# A minibinder against a Sphingomonas lectin domain protein

The target was a ricin B lectin domain-containing protein from Sphingomonas.

Target sequence: MLAASANAATITLKAGDYGAAGLACDEQPNASTMSFDGRSFSYAHASNCTDMITKKQAGVMTVVETCRAAGDGSPTHPDTQTFNLRQNGSDRFTLIKARSAMTFRRCGPLGYFNKH

Starting binder: MKESKIRKAVAEAIAAGATKEEPFTITVEGKAVEVERVGGNYFVFVYEKPTSSIPLEAWRYEIKTEILEANFND

Folding the sequences together gives this model.
């Protein structure tokens, strides 16, 4: 069922590894890094994730994300969360959750942080 | 929760030898607090649950070379 996901509300970030915008790419702790594979995010603590955009308003997408594995790929019970996402072009975004906003920028292609 | 409370709890854990694990995690007021050392800094991430993918808050604390044990600056 494609219609909802093709409803002009898609994450159009360039695939790659992302780090916190306030830190140099070689100074990122693992917990401040994320990967985007062209469809969904993965994290130091979570992988095998699916991201569903349930709303887009004023440039902010509401994302419901379910992750089914730990960061190392070991299967886990599904964990679902919701966050807001604002893209600033194809290589930078801000995650907005509850009381905070964190901005991330692309550091390199997928696997960038694994090589360093 | 207050940053100063988290910082104090992390400093106490470091003094008690928690840095033998990297990263290490403690619980403060029911939240998971994960600490990573990168370069001359400790990075502290607060999660709602240990399984959360996205932290609620994050801080950076500089490790001074004159302090032989890892300390936070408060």
């Amino acid at each position: 069922m494609l219609a909802a996901s093709a409803n002009a509300a898609t994450i159009t970030l360039k695939a790659g590894d992302y780090g916190a915008a306030g830190l140099a790419c070689d100074e990122q702790p693992n917990a401040s890094t994320m990967s985007f594979d062209g469809r969904s995010f993965s994290y130091a603590h979570a992988s095998n994730c699916t991201d569903m955009i349930t709303k887009k308003q004023a440039g902010v997408m509401t994302v419901v994300e379910t992750c089914r594995a730990a960061g190392d790929g070991s299967p886990t019970h599904p964990d679902t969360q919701t966050f807001n996402l604002r893209q600033n072009g194809s290589d930078r975004f801000t995650l907005i959750k509850a009381r905070s906003a964190m901005t991330f920028r692309r550091c390199g292609p997928l696997g960038y942080f694994n090589k360093h | 929760m207050k940053e100063s409370k988290i910082r104090k709890a992390v400093a106490e854990a470091i003094a008690a030898g928690a840095t033998k694990e990297e990263p290490f995690t403690i619980t403060v007021e029911g939240k998971a607090v994960e600490v990573e050392r990168v370069g001359g800094n400790y990075f502290v991430f607060v999660y709602e649950k240990p399984t959360s993918s996205i932290p609620l808050e994050a801080w950076r604390y500089e490790i001074k070379t004159e302090i032989l044990e890892a300390n936070f600056n408060d």

All structures and binding effects described here were predicted by computation, and none was measured.

## Strands 3 and 4 and the intervening loop

The first mutant, F to Y at position 43 and R to Q at position 60, ranked worse than the starting binder. On strand 3, either ring lay against target L23 and P29, while on strand 4 either side chain only grazed L23. These unchanged contacts did not explain the decline.

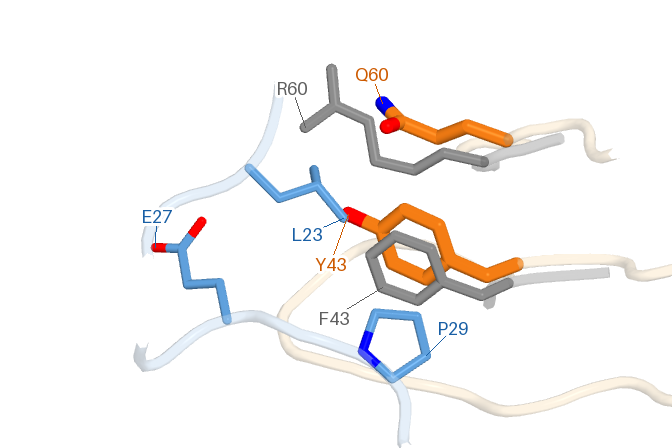
F to Y at position 43 and R to Q at position 60 near target L23, E27 and P29, with old side chains gray, new ones orange and target residues blue. The close-ups each come from a single predicted structure, whose polar contacts are dashed; the text follows the consensus of the predictions, so the two can differ.

Combining F to Y at position 43, I to A at position 54 and R to L at position 60 was predicted to impair binding severely. The mutant could not be placed reliably. Binder loop residue I54 had nestled among target Y43, Q81, F83 and L95, a largely hydrophobic patch that alanine may have been too small to fill.

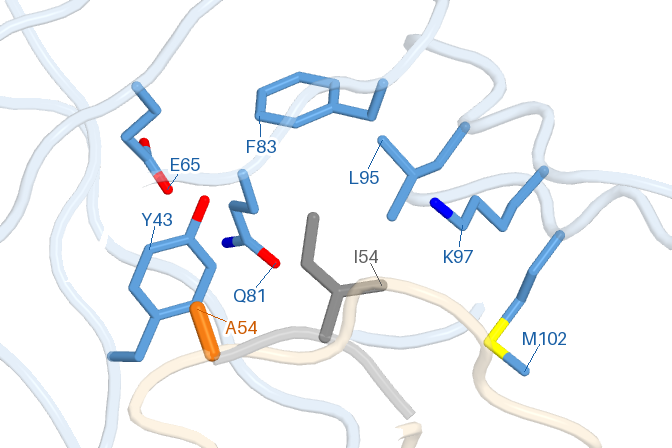
I to A at position 54, with target Y43, Q81, F83 and L95.

Y to E at position 47 ranked far worse. This strand 3 tyrosine had rested against target H45, and with glutamate no dependable complex emerged. A flexible carboxylate was apparently a poor substitute for the broad aromatic surface.

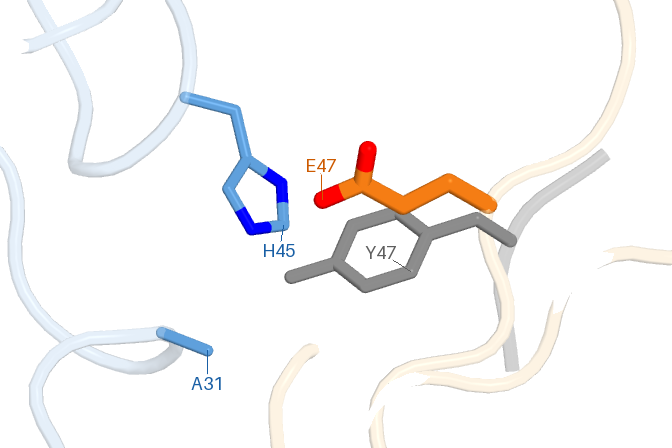
Y to E at position 47, overlaid on the earlier pose beside target A31 and H45.

## Strand 2

E to M at position 36 with V to D at position 38 was predicted to bind far worse, and its placement was uncertain. Binder E36 had hydrogen-bonded to the backbone of target N30 and A31, a role methionine cannot readily fill. Binder V38 had touched target E27 and P29, where aspartate risked charge repulsion. Either mutation could have been responsible.

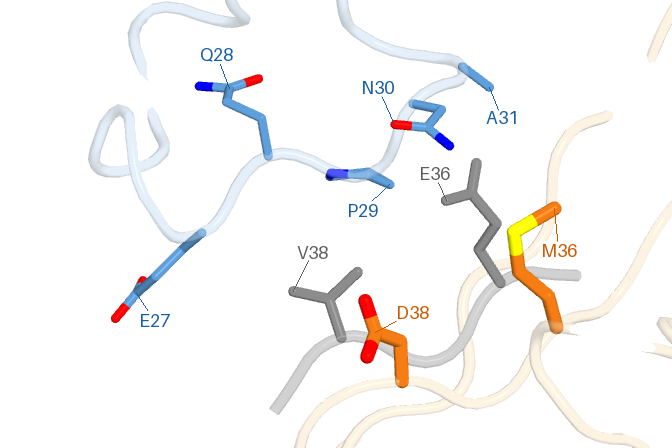
E to M at position 36 and V to D at position 38, overlaid on the earlier pose beside target E27 through A31.

## The loop around position 54

I to V at position 54 was predicted to improve binding, and became the working design. Valine, one carbon smaller, kept the contacts with target Y43, Q81, F83 and L95 and added K97. Binder A58 now met target M102, while binder L56 lost its backbone hydrogen bond to target S100, suggesting that the loop had settled differently.

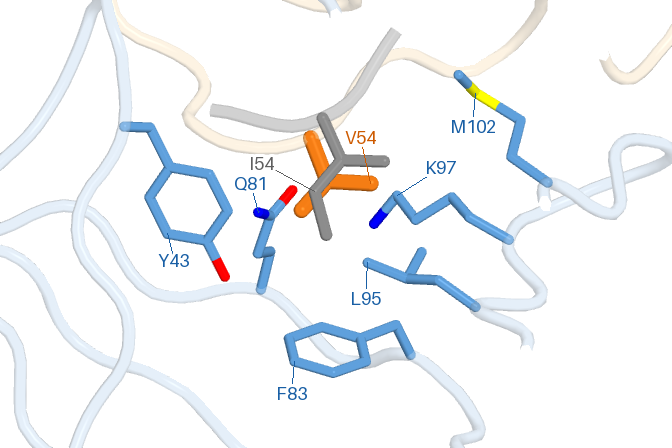
I to V at position 54, among target Y43, Q81, F83, L95 and K97.

S to A at position 52, V to I at position 54 and N to E at position 73 together ranked far worse. Binder residue 52 stayed marginal, and residue 73 lost its faint contacts with target G22, A101 and T103. With isoleucine back, the shifts at binder A58 and L56 were reversed, although that need not account for the whole loss.

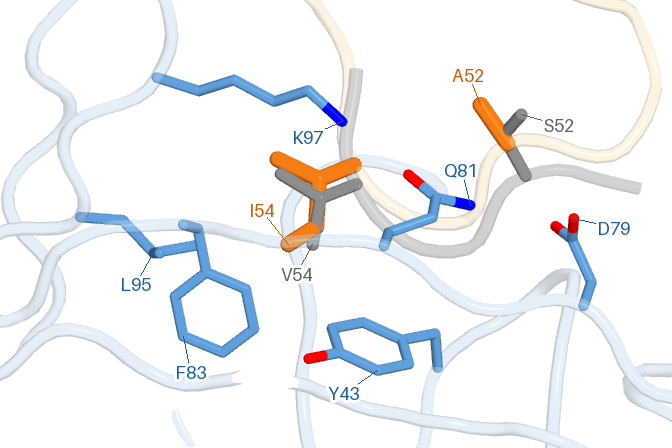
V to I at position 54 and S to A at position 52, with target Y43, D79, F83 and L95.

## Across the binder's sheet

R to Q at position 60 with E to N at position 62 ranked better, and both were kept. Binder R60 had brushed target G22 and L23, but neither new strand 4 residue made a lasting contact. Binder E36 recovered a hydrogen bond to the backbone of target A31, so the benefit was presumably indirect.

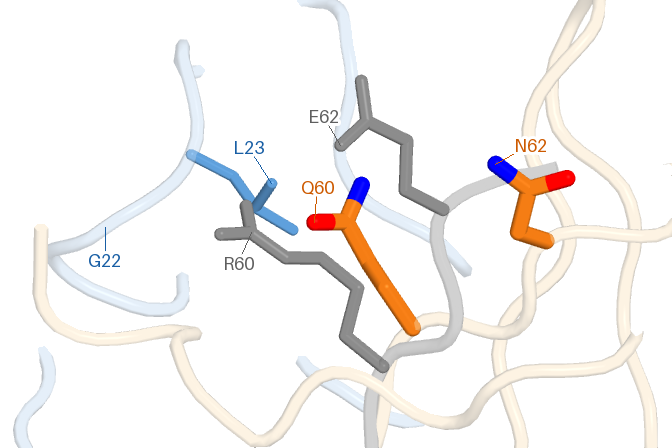
R to Q at position 60 and E to N at position 62, with target G22 and L23.

V to I at position 38 was predicted to bind worse than the working design. Isoleucine retained target E27 and P29 and reached Q28, and binder D74 gained a salt bridge to target R92. Added contacts thus brought no advantage, perhaps because the site suited a smaller branched side chain.

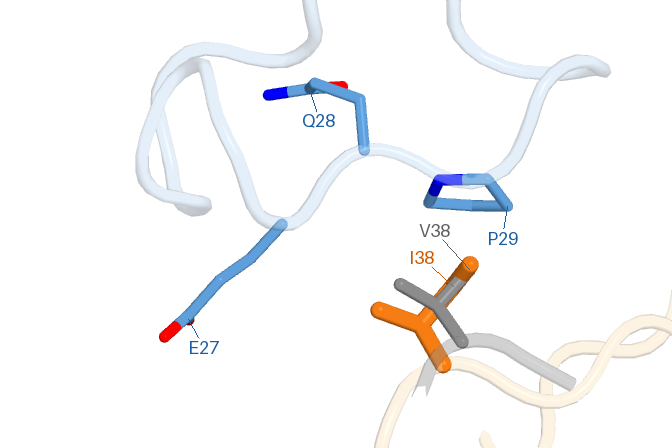
V to I at position 38, against target E27, Q28 and P29.

Y to Q at position 47 with Q to N at position 60 ranked far worse, leaving no trustworthy binding geometry. Binder Y47 had both leaned on target H45 and hydrogen-bonded to it, whereas binder Q60 had no regular partner. Given the earlier glutamate mutant, losing the tyrosine was the likelier cause.

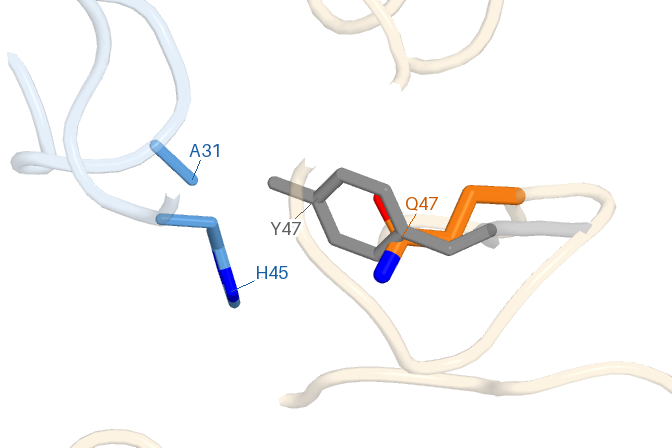
Y to Q at position 47, overlaid on the earlier pose beside target A31 and H45.

## The sheet and the C-terminal tail

E to Q at position 34 with N to P at position 73 was predicted to impair binding. On strand 2, glutamine preserved the hydrogen bond to target H45. In the tail, proline gave up asparagine's bond to the backbone of target T103, making it the more plausible liability.

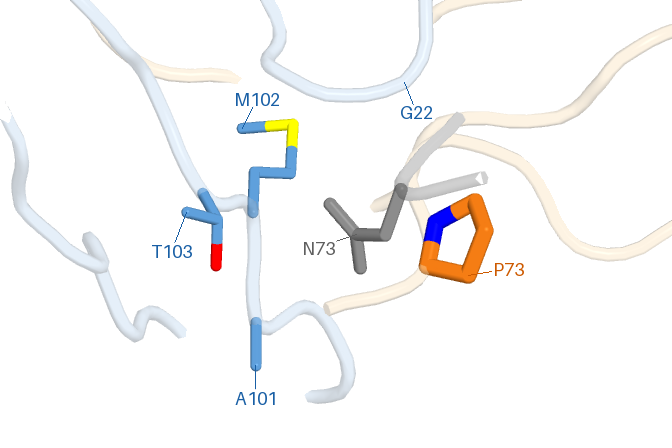
N to P at position 73, with target G22, A101, M102 and T103.

A mutant with F to I at position 43, L to A at position 56 and F to G at position 72 ranked far worse and had no convincing pose. Binder F43 had covered target L23 and P29, binder L56 had met target K97, and binder F72 had touched target A20 and L23. Trimming all three probably removed too much nonpolar surface.

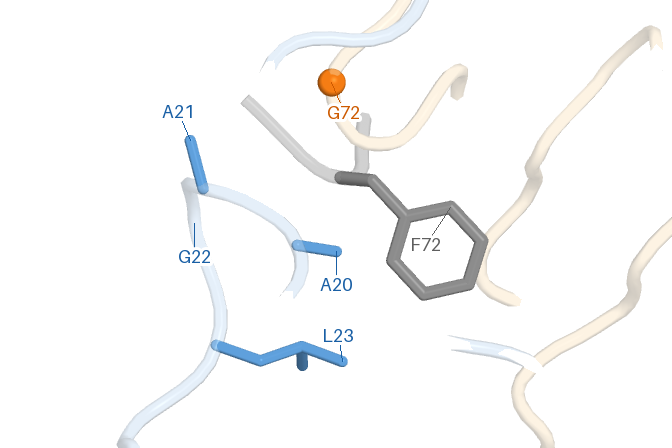
F to G at position 72, beside target A20 through L23.

V to L at position 28, F to Y at position 43 and T to D at position 51 were together predicted to improve binding, and were carried forward. Binder residue 28, on strand 1, remained outside the interface, and the new tyrosine kept phenylalanine's contacts with target L23 and P29. Binder D51 placed a like charge near target D79, which threonine had only skimmed.

The gain may have arisen elsewhere: binder loop residue K20 now hydrogen-bonded to the backbone of target Q28 and, through its own backbone, to target N30. No single mutation could be credited.

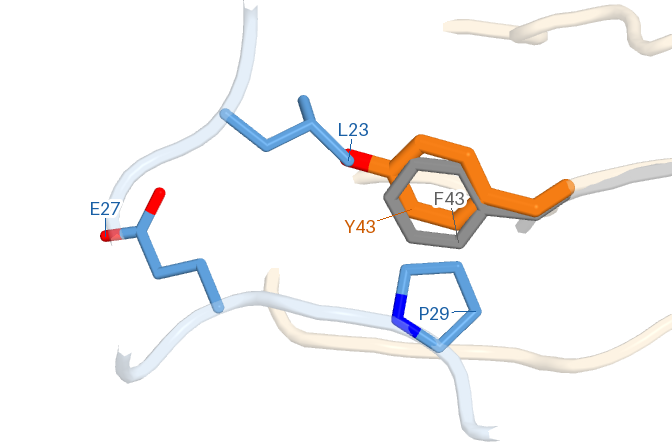
F to Y at position 43, with target L23, E27 and P29.

## Polar contacts of strand 2 and the loops

E to L at position 34, P to T at position 50 and Q to I at position 60 left the ranking about the same, and were not kept. Residues 50 and 60 shed only marginal contacts. Target H45 lost its hydrogen bonds to binder E34 and Y47 but gained others to the backbone of binder S52 and S53, possibly in compensation.

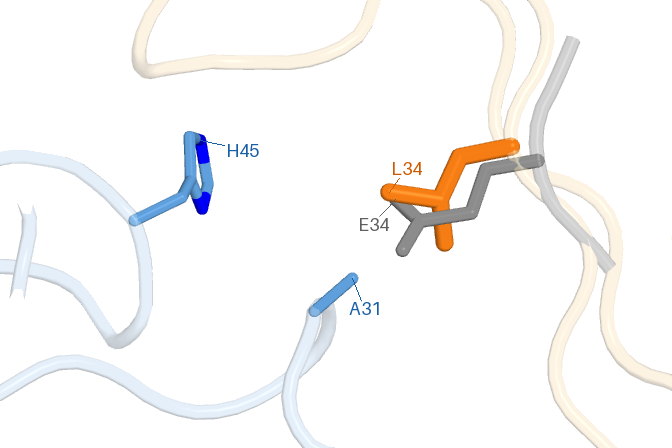
E to L at position 34, beside target A31 and H45.

E to N at position 36 was predicted to bind far worse. The shorter, neutral side chain still touched target P29 but no longer bonded to the backbone of N30 and A31. Binder K20 also lost its hold on target Q28 and N30, suggesting that glutamate supported a wider network.

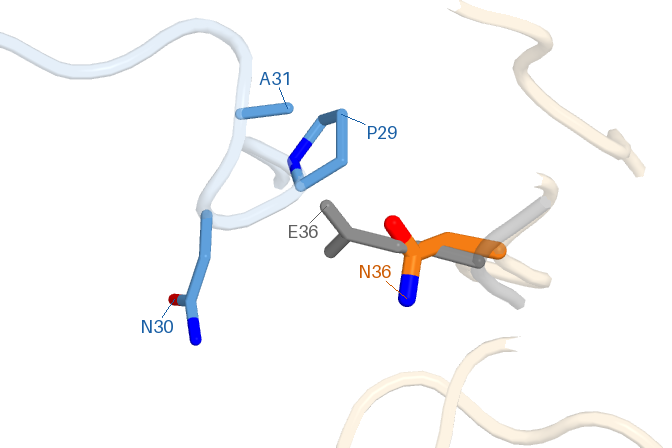
E to N at position 36, with target P29, N30 and A31.

K to S at position 20, Y to F at position 43 and S to L at position 53 together ranked far worse. The ring kept its partners, but binder S20 made none of lysine's contacts. Binder S53 had hydrogen-bonded to target E65 and Q81, whereas leucine lay against target A46 and D79. Binder V54 also left target F83 and L95, so two regions appeared to suffer at once.

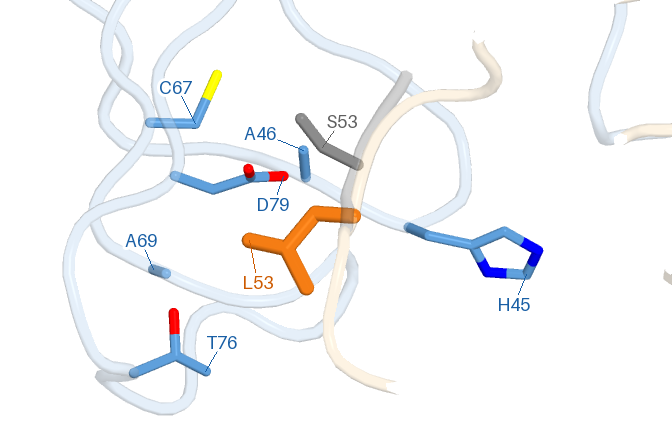
S to L at position 53, with the old binder overlaid on the new pose near target H45, A46 and D79.

## Strand 1 and the C-terminus

T to K at position 27 with D to N at position 74 ranked better and became the working design. Neither residue at position 27 engaged the target. Binder D74 had touched target A21 and formed a salt bridge with R92, while asparagine merely grazed target A101 and T103.

Meanwhile binder N73 met target A20 and exchanged a hydrogen bond to the backbone of target A101 for one to that of A21. Binder L56 regained its bond to target S100. These rearrangements may have outweighed the lost salt bridge, though neither mutation was tested alone.

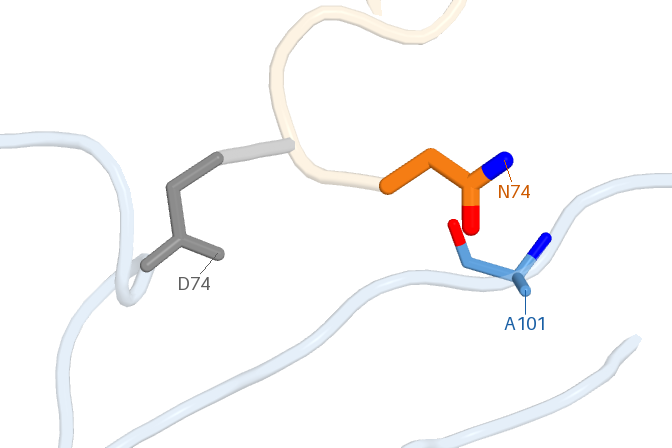
D to N at position 74, with the old binder overlaid on the new pose near target A101.

## The whole interface

That mutant was the best design overall, ranking far better than the start, with a confidently predicted interface. Its new residues were K27, L28, Y43, D51, V54, Q60, N62 and N74.

Final binder: MKESKIRKAVAEAIAAGATKEEPFTIKLEGKAVEVERVGGNYYVFVYEKPDSSVPLEAWQYNIKTEILEANFNN

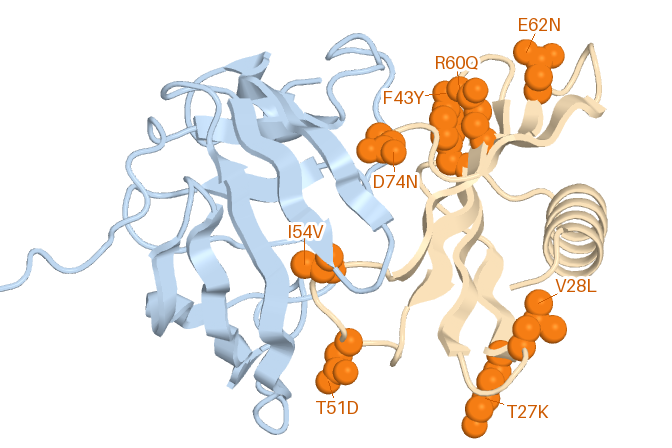
The final complex, with the target pale blue, the binder pale orange and side chains that differ from the start as orange spheres.

The predictions favored a binder that held the target's E27 to S32 loop with both polar and nonpolar groups. Glutamate at position 36 and lysine at 20 supplied hydrogen bonds, while valine at 38 and aromatic rings at 43 and the unvaried 45 surrounded target P29. Target H45 was best served by tyrosine at 47, with position 34 appearing more tolerant. Near target E65 and F83, the preferred pair was a small hydrogen-bonding serine at 53 and a compact hydrophobic valine at 54. In the tail, the best design retained F72 for packing and N73 for bonds to the target backbone.

Single mutations argued against asparagine at 36, isoleucine at 38 or 54, and glutamate at 47. Less decisively, combined mutations argued against removing the rings at 43 and 72, placing an acid at 38, shrinking 54 to alanine, or replacing the hydrogen-bonding side chains at 20, 53 and 73.